Researcher: Which surface does this nanobody cover on its target, a Tat pathway signal protein from Streptomyces?

The target sequence, possibly a single domain, is: MTPALLPAAQADAAAGGRVCFFRDAEGAGGAGHVAWALRDPRNSKRWIWGSTDNAQGDSYTPAGKNNGSWMKNGSWNDIRASLKPDPGHRKNLYDAYRCINTAGGDVAAAQRTFRAMRDNGYQIAYNNCLTKAIAIFRKYSPALGSAHLPNGGGTPPNSYFGPVLTKHARGWETPHTYTPIRHK

The starting binder is: EVQLLESGGGLVQPGGSLRLSCAASGFTFGKERMSWVRQAPGKGPEWVSGISEITFIPLYAASVKGRFTISRDNSKNTLYLQMNSLRAEDTAVYYCARVDKRLRRLLTDPRGQGTLVTVSS

This is the structural model for those sequences.
Amino acid sequence: MTPALLPAAQADAAAGGRVCFFRDAEGAGGAGHVAWALRDPRNSKRWIWGSTDNAQGDSYTPAGKNNGSWMKNGSWNDIRASLKPDPGHRKNLYDAYRCINTAGGDVAAAQRTFRAMRDNGYQIAYNNCLTKAIAIFRKYSPALGSAHLPNGGGTPPNSYFGPVLTKHARGWETPHTYTPIRHK
Amino acid sequence: EVQLLESGGGLVQPGGSLRLSCAASGFTFGKERMSWVRQAPGKGPEWVSGISEITFIPLYAASVKGRFTISRDNSKNTLYLQMNSLRAEDTAVYYCARVDKRLRRLLTDPRGQGTLVTVSS
Repeated sequence: MTPALLPAAQADAAAGGRVCFFRDAEGAGGAGHVAWALRDPRNSKRWIWGSTDNAQGDSYTPAGKNNGSWMKNGSWNDIRASLKPDPGHRKNLYDAYRCINTAGGDVAAAQRTFRAMRDNGYQIAYNNCLTKAIAIFRKYSPALGSAHLPNGGGTPPNSYFGPVLTKHARGWETPHTYTPIRHK
Repeated sequence: EVQLLESGGGLVQPGGSLRLSCAASGFTFGKERMSWVRQAPGKGPEWVSGISEITFIPLYAASVKGRFTISRDNSKNTLYLQMNSLRAEDTAVYYCARVDKRLRRLLTDPRGQGTLVTVSS
């Protein structure tokens, strides 16, 4: 029996787990920035997503201080409404996403891991938006080991999102162009 | 007035080394996250490296990791880029830049002319 990453034709992939990175290529001064999203495998219309924006702006935040982590829940369209440029185009310039399906997922474990990542500070190279998203995904699905989800420490988010996931990881979709929902 | 003055570029053979400097004035240098960006002829800008203002832990683009070393000397208000094992594809004008803490974007400070690095093959 193939664990967690069954092909859609062999399992109800629409009812299974799924995680996605969203990429802001100009974020973090050009190193890139990511947001994370994961689907509730028991309710395919429910997503949880978030990021760590480092609200203080420093490249280091001690544990226990506000590191700019946030999490929301809703539909896929709510993600698209959430990840849109702010007025003045100063934040949320996401332009791509890519996903991997999993057979299941533990949403509660992902949420507990988010709270740990919210509370454990920030360091731009080794404890950042990328490494926190990876930690959340690994607790969401233990099947996302290093063959599917390599370590991100010391790796710019742009390099991880692109060549690392393409060349050194298994199972990730090619990047999709991201277009946020606009107000009417 | 914020000023960033890059220097240390030149013509070098492949495999050679150069050290770039960025002299900063008009702001509190020690409080700013700094980056190096390069722009090759006919190409858009490319982020090269950044350095923490607090821990000095560096981060590098994959194309330069293991060859380039970013550093800063806050007592001299100066940012450095040591470039080793240079390749033709490193040919570009190099600029230093501040990172906007709130937006996590490069600031739109007036840039100097940059410093040209040419690696002849």

Modeller: It covers mostly loops, around target Asp24 to Ala31, Gly57 to Tyr60, Arg90, Gln123 to Tyr126 and Gly154 to Pro156. These offer acidic side chains, exposed backbone and small nonpolar patches. Numbering is sequential along each chain, with no antibody scheme. All structures and binding effects here are computed, and confirming them would take experiments.

Researcher: Taking the start as the parent sequence, what happens with binder Val99 to Tyr and Lys101 to Asn, both in CDR3?

Modeller: Computed binding goes down sharply. In the parent, Val99 rests against target Gly29, while Lys101 lies along target Gly57 and forms a salt bridge with Asp58. A tyrosine ring may crowd the glycine, and asparagine has no charge to offer the aspartate. The design has no reliable pose, and the pair alone cannot apportion the loss.

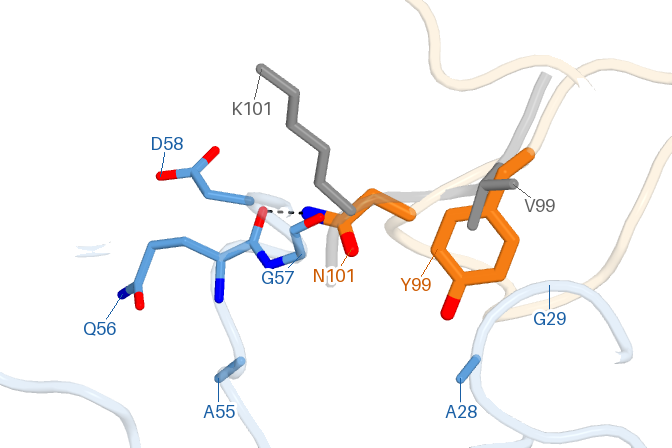
Binder Val99 to Tyr and Lys101 to Asn, with old side chains gray, new ones orange, and target residues, including Gly29, Gly57 and Asp58, blue. Dashes in these pictures mark polar contacts in a single prediction; the discussion ignores those that don't recur across predictions.

Researcher: What about binder Arg33 to Ile, in CDR1?

Modeller: Predicted binding is essentially unchanged, and the parent sequence stays. Arg33 hydrogen-bonds to the backbone of target Gly57 and Asp58 and touches Ser59 and Ile124. Isoleucine keeps only the Ser59 contact. Binder Ser52 also loses its hydrogen bond to target Ser59, and binder Ile54 its contact with target Tyr60. The contacts don't explain why these losses cost so little.

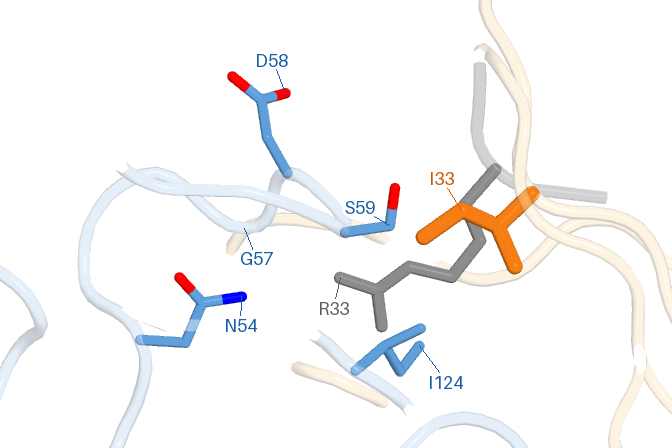
Binder Arg33 to Ile beside target Gly57, Asp58, Ser59 and Ile124.

Researcher: How do binder Leu103 to Asp and Arg104 to Ala fare in CDR3?

Modeller: That design ranks far worse. Leu103 ordinarily leans on target Arg90, and Arg104 pairs its backbone with that of target Ala28 and Gly29. The new placement is uncertain. Shortening both side chains may remove packing and unsettle the loop, though their effects can't be separated.

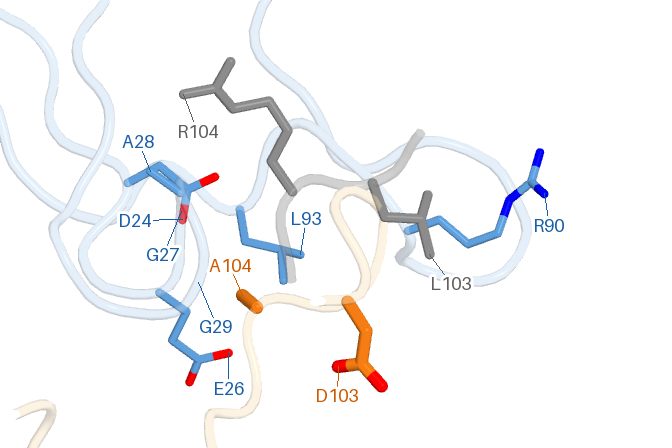
Binder Leu103 to Asp and Arg104 to Ala, overlaid on the earlier pose near target Ala28, Gly29 and Arg90.

Researcher: And binder Leu59 to Tyr, in CDR2?

Modeller: Predicted affinity falls steeply. Leu59 nestles among target Ala125, Gly154 and Pro156, a patch suited to a moderate nonpolar side chain. Tyrosine's longer, rigid ring and hydroxyl may not fit, although there is no dependable pose to show this.

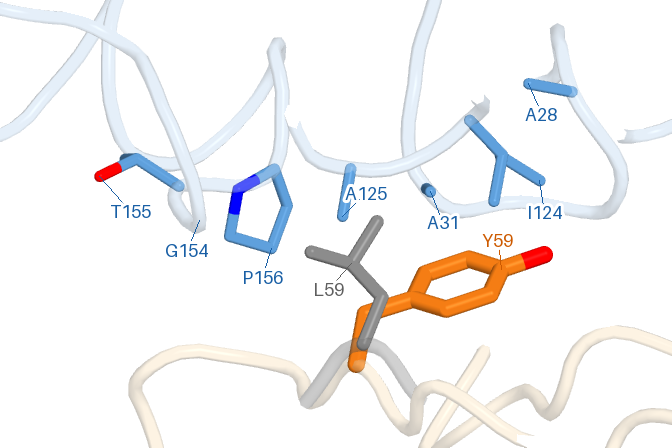
Binder Leu59 to Tyr with target Ala125, Gly154 and Pro156.

Researcher: What if binder Glu32 to Tyr accompanies Arg33 to Ile in CDR1?

Modeller: The pair is predicted to diminish binding greatly. Glu32 has no persistent target contact, Arg33 reaches the target's Gly57 loop, and the new residues can't be placed reliably. Since Ile33 alone is about neutral, suspicion falls on Tyr32 or the combination, for reasons the contacts don't reveal.

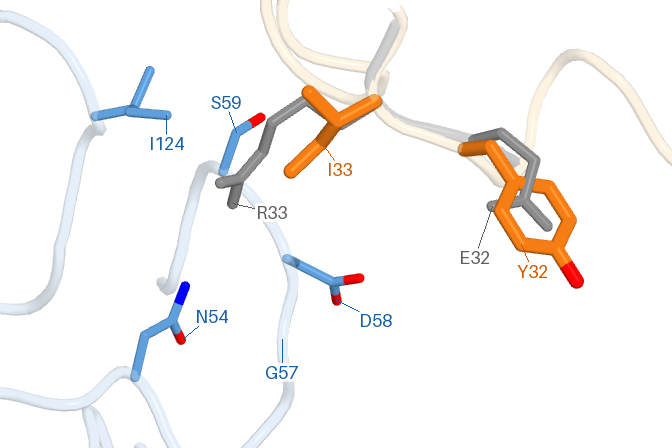
Binder Glu32 to Tyr and Arg33 to Ile, overlaid on the earlier pose near target Gly57, Asp58 and Ser59.

Researcher: How does binder Arg33 to His compare with the parent?

Modeller: It ranks far worse. Histidine is shorter and mostly uncharged, so it may miss the target backbone that arginine reaches. Yet isoleucine gives up those bonds harmlessly, so the ring's shape or polarity may be the trouble. With the pose unresolved, that remains a guess.

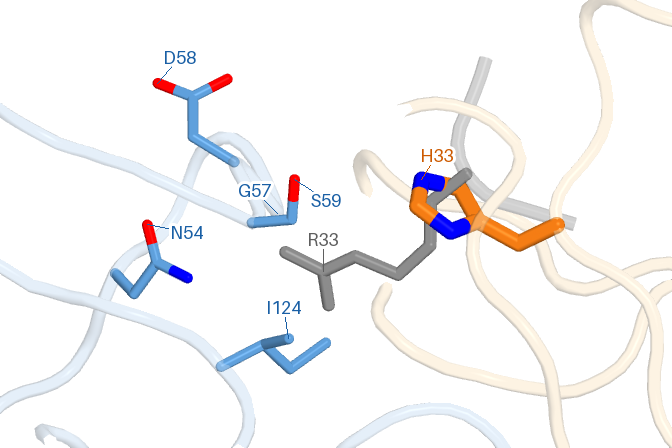
Binder Arg33 to His beside target Gly57, Asp58, Ser59 and Ile124.

Researcher: What does binder Arg104 to Tyr do?

Modeller: Predicted binding is reduced. Arg104 sits against target Ala28, and its hydrogen bonds to Ala28 and Gly29 use backbone atoms that tyrosine also has. No clear pose emerges, but the drop suggests that the side chain matters too, perhaps through flexibility or positive charge near an acidic surface.

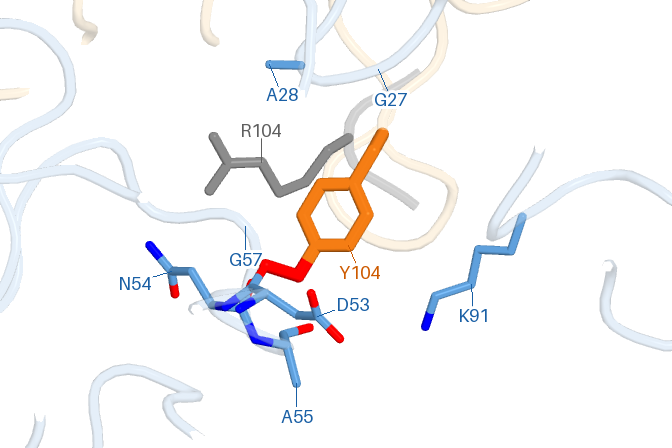
Binder Arg104 to Tyr with target Gly27, Ala28, Asp53 and Asn54.

Researcher: And its CDR3 neighbour, binder Arg105 to Glu?

Modeller: Computed binding goes down a long way. Arg105 forms a salt bridge with target Asp24, hydrogen-bonds to the backbone of Glu26, and lies against Glu26 and Leu93. Glutamate's position is uncertain, but a negative charge would probably be repelled by those acidic residues.

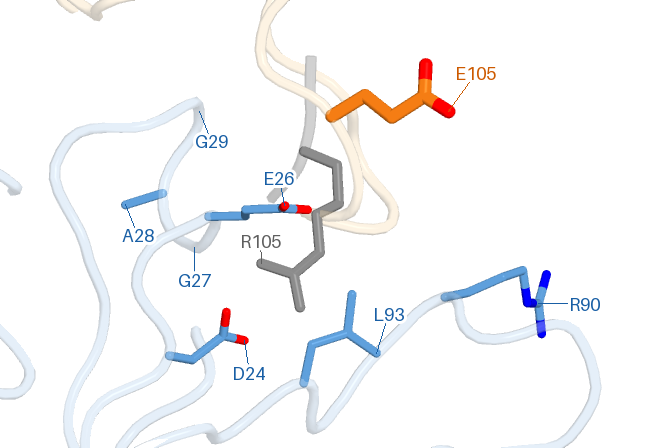
Binder Arg105 to Glu, overlaid on the earlier pose near target Asp24, Glu26 and Leu93.

Researcher: Suppose binder Arg33 to Ile comes with Phe56 to Asp, in CDR2?

Modeller: Predicted affinity falls markedly. Unlike Arg33, Phe56 makes no lasting target contact in the parent, and this design yields no trustworthy pose. Ile33 alone is tolerated here, so Asp56 or the pairing seems responsible. Both substitutions make the binder less positive, which together might disfavor these acidic loops.

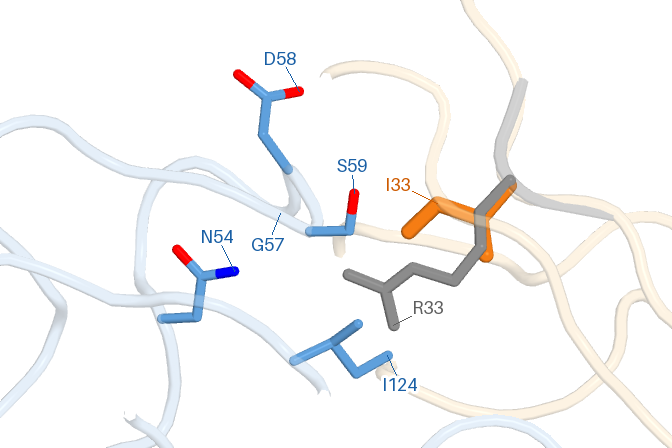
Binder Arg33 to Ile, overlaid on the earlier pose near target Gly57, Asp58 and Ile124.

Researcher: What about binder Thr55 to Gly with Leu59 to Tyr, both in CDR2?

Modeller: This design ranks far worse. Glycine removes the side chain of a residue that touches target Tyr60, and tyrosine replaces the leucine beside target Ala125 and Pro156. The new contacts are unclear. Tyr59 causes a large drop by itself, so this says little about Gly55.

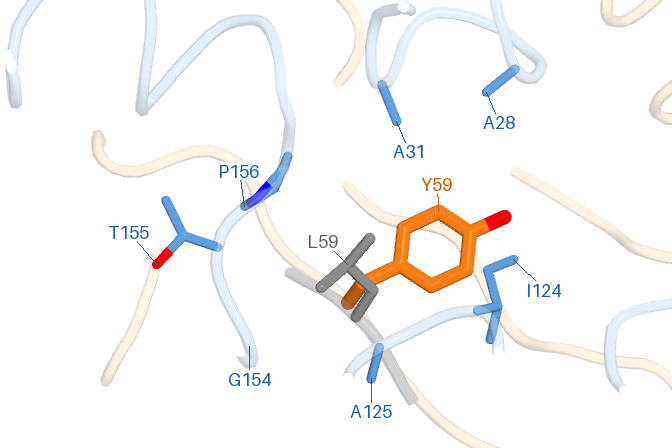
Binder Leu59 to Tyr among target Ile124, Ala125, Gly154 and Pro156.

Researcher: How does binder Lys101 to Asn do alone?

Modeller: It is predicted to diminish binding. The pose is uncertain, but neutral asparagine cannot keep the salt bridge to target Asp58, a likely cause. The drop is smaller than when Tyr99 accompanies it, suggesting that the tyrosine adds a penalty in that pair.

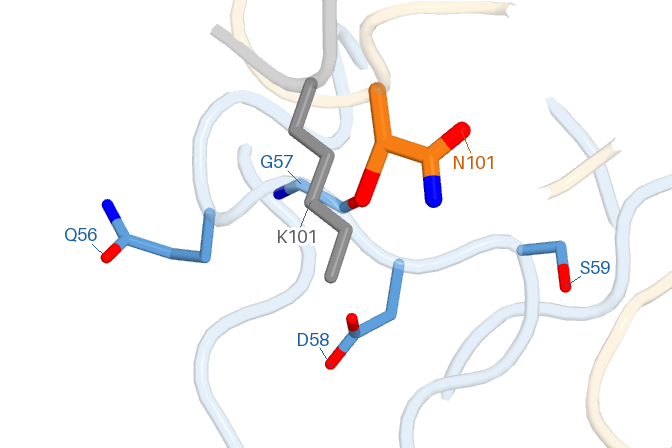
Binder Lys101 to Asn beside target Gln56, Gly57, Asp58 and Ser59.

Researcher: What happens with binder Ser35 to Val, in CDR1?

Modeller: Predicted affinity rises sharply, and this design becomes the parent sequence. Serine and valine both only graze target Gly29, so direct contacts don't explain the gain. A branched nonpolar side chain may fill space within the binder and steady its binding loops.

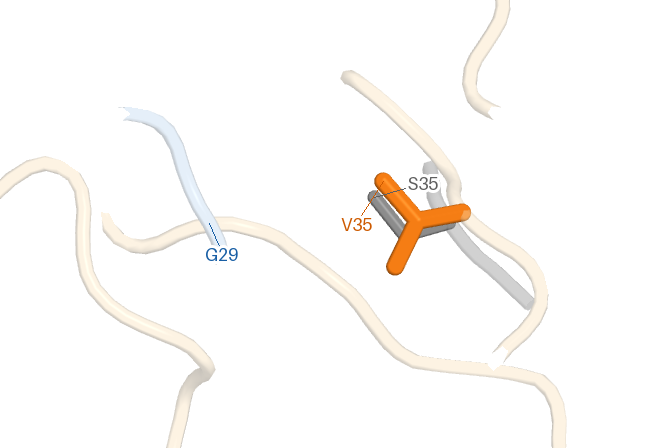
Binder Ser35 to Val near target Gly29.

Researcher: From that parent, what about binder Val35 to Gln with Ser52 to Lys, the latter in CDR2?

Modeller: Predicted binding is greatly reduced. Val35 lies at the edge of contact with target Gly29, and Ser52 hydrogen-bonds to target Ser59. Both replacements are longer and may crowd the interface, but the design has no settled pose and neither substitution is isolated.

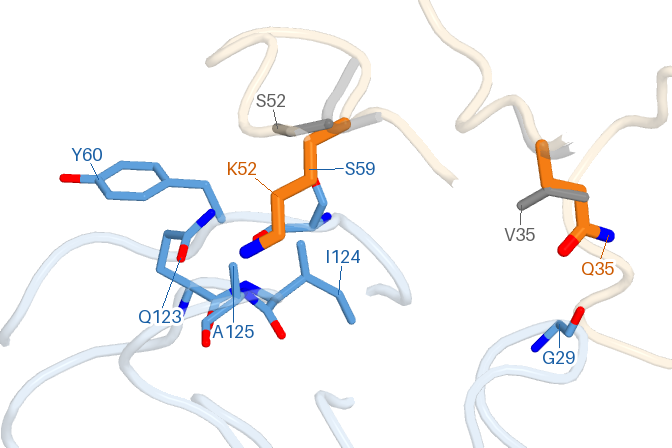
Binder Val35 to Gln and Ser52 to Lys, overlaid on the earlier pose near target Gly29, Ser59 and Tyr60.

Researcher: And binder Arg33 to Ile, with Val35 in place?

Modeller: It ranks worse, so Arg33 stays. In this parent, arginine hydrogen-bonds to the backbone of target Ala28 and rests on Ile124, whereas isoleucine merely brushes Gly57, Ser59 and Ile124. Binder Ser52 loses its bond to target Ser59, and binder Ile54 leaves target Asp58 and Tyr60. The same substitution is neutral alongside Ser35, so its cost appears to depend on its surroundings.

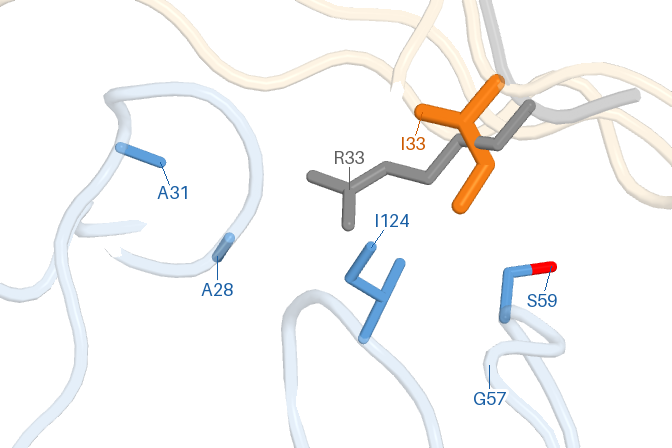
Binder Arg33 to Ile with target Ala28, Gly57, Ser59 and Ile124.

Researcher: How do binder Thr55 to Gly and Phe56 to Asp fare together?

Modeller: Computed binding goes up, and both substitutions are carried forward. Neither new residue holds a steady target contact. The Thr55 contact with target Tyr60 disappears, as do the binder Ser52 bond to target Ser59 and binder Ile54's packing against target Asp58 and Tyr60. In exchange, binder Ile57 gains target Ile124 and Ala125, and the backbone of binder Ala62 hydrogen-bonds to target Ser159. Glycine and aspartate both suit turns and may let CDR2 settle differently, but neither can be credited alone.

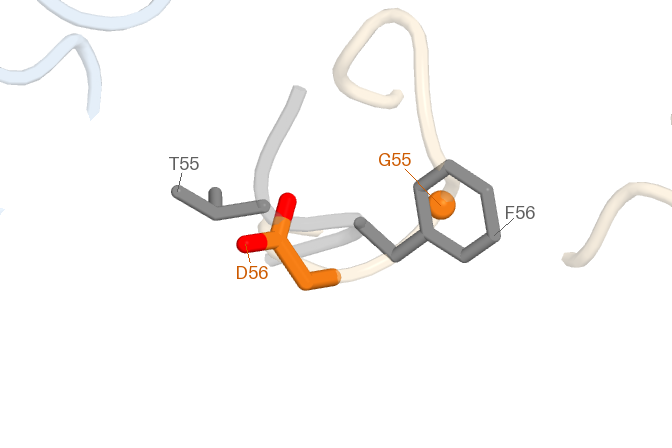
Binder Thr55 to Gly and Phe56 to Asp, with the old binder overlaid on the new pose and no target residue close enough to draw.

Researcher: Which design ranks best overall?

Modeller: The one combining Ser35 to Val, Thr55 to Gly and Phe56 to Asp. It ranks far better than the start, and its interface is predicted with confidence.

Its sequence is: EVQLLESGGGLVQPGGSLRLSCAASGFTFGKERMVWVRQAPGKGPEWVSGISEIGDIPLYAASVKGRFTISRDNSKNTLYLQMNSLRAEDTAVYYCARVDKRLRRLLTDPRGQGTLVTVSS

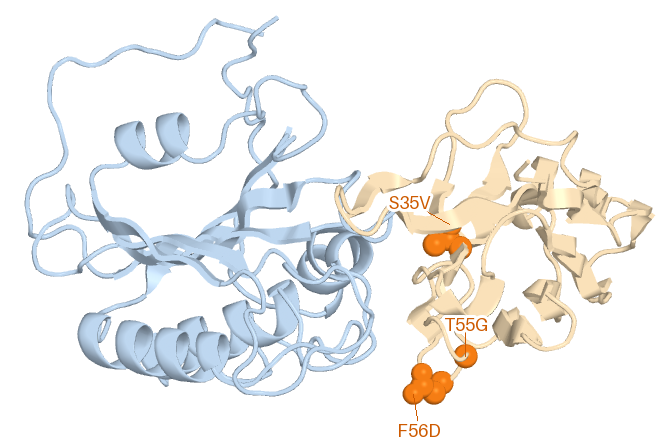
The final complex, with the target pale blue, the binder pale orange, and the changed binder positions Val35, Gly55 and Asp56 as orange spheres.

Researcher: So what does this target want from a binder?

Modeller: The predictions favor a positive CDR3, with Lys101 facing target Asp58, Arg105 facing target Asp24, and Arg104 bonding to the target backbone at Ala28, Gly29 and Asp53. They favor moderate nonpolar side chains around it: binder Val99 against target Gly29, binder Leu103 against target Arg90, and binder Ile57 and Leu59 around target Ala125. Binder Trp47, Glu53, Lys65 and Leu106 also make contacts, though no design varies them.

In support, the predictions favor binder Arg33 reaching the target backbone, valine at binder position 35, and Gly55 paired with Asp56. They disfavor removing or reversing the positive charges at binder positions 101, 104 and 105, histidine at 33, tyrosine at 59 and probably 99, and long polar side chains at 35 and 52 together.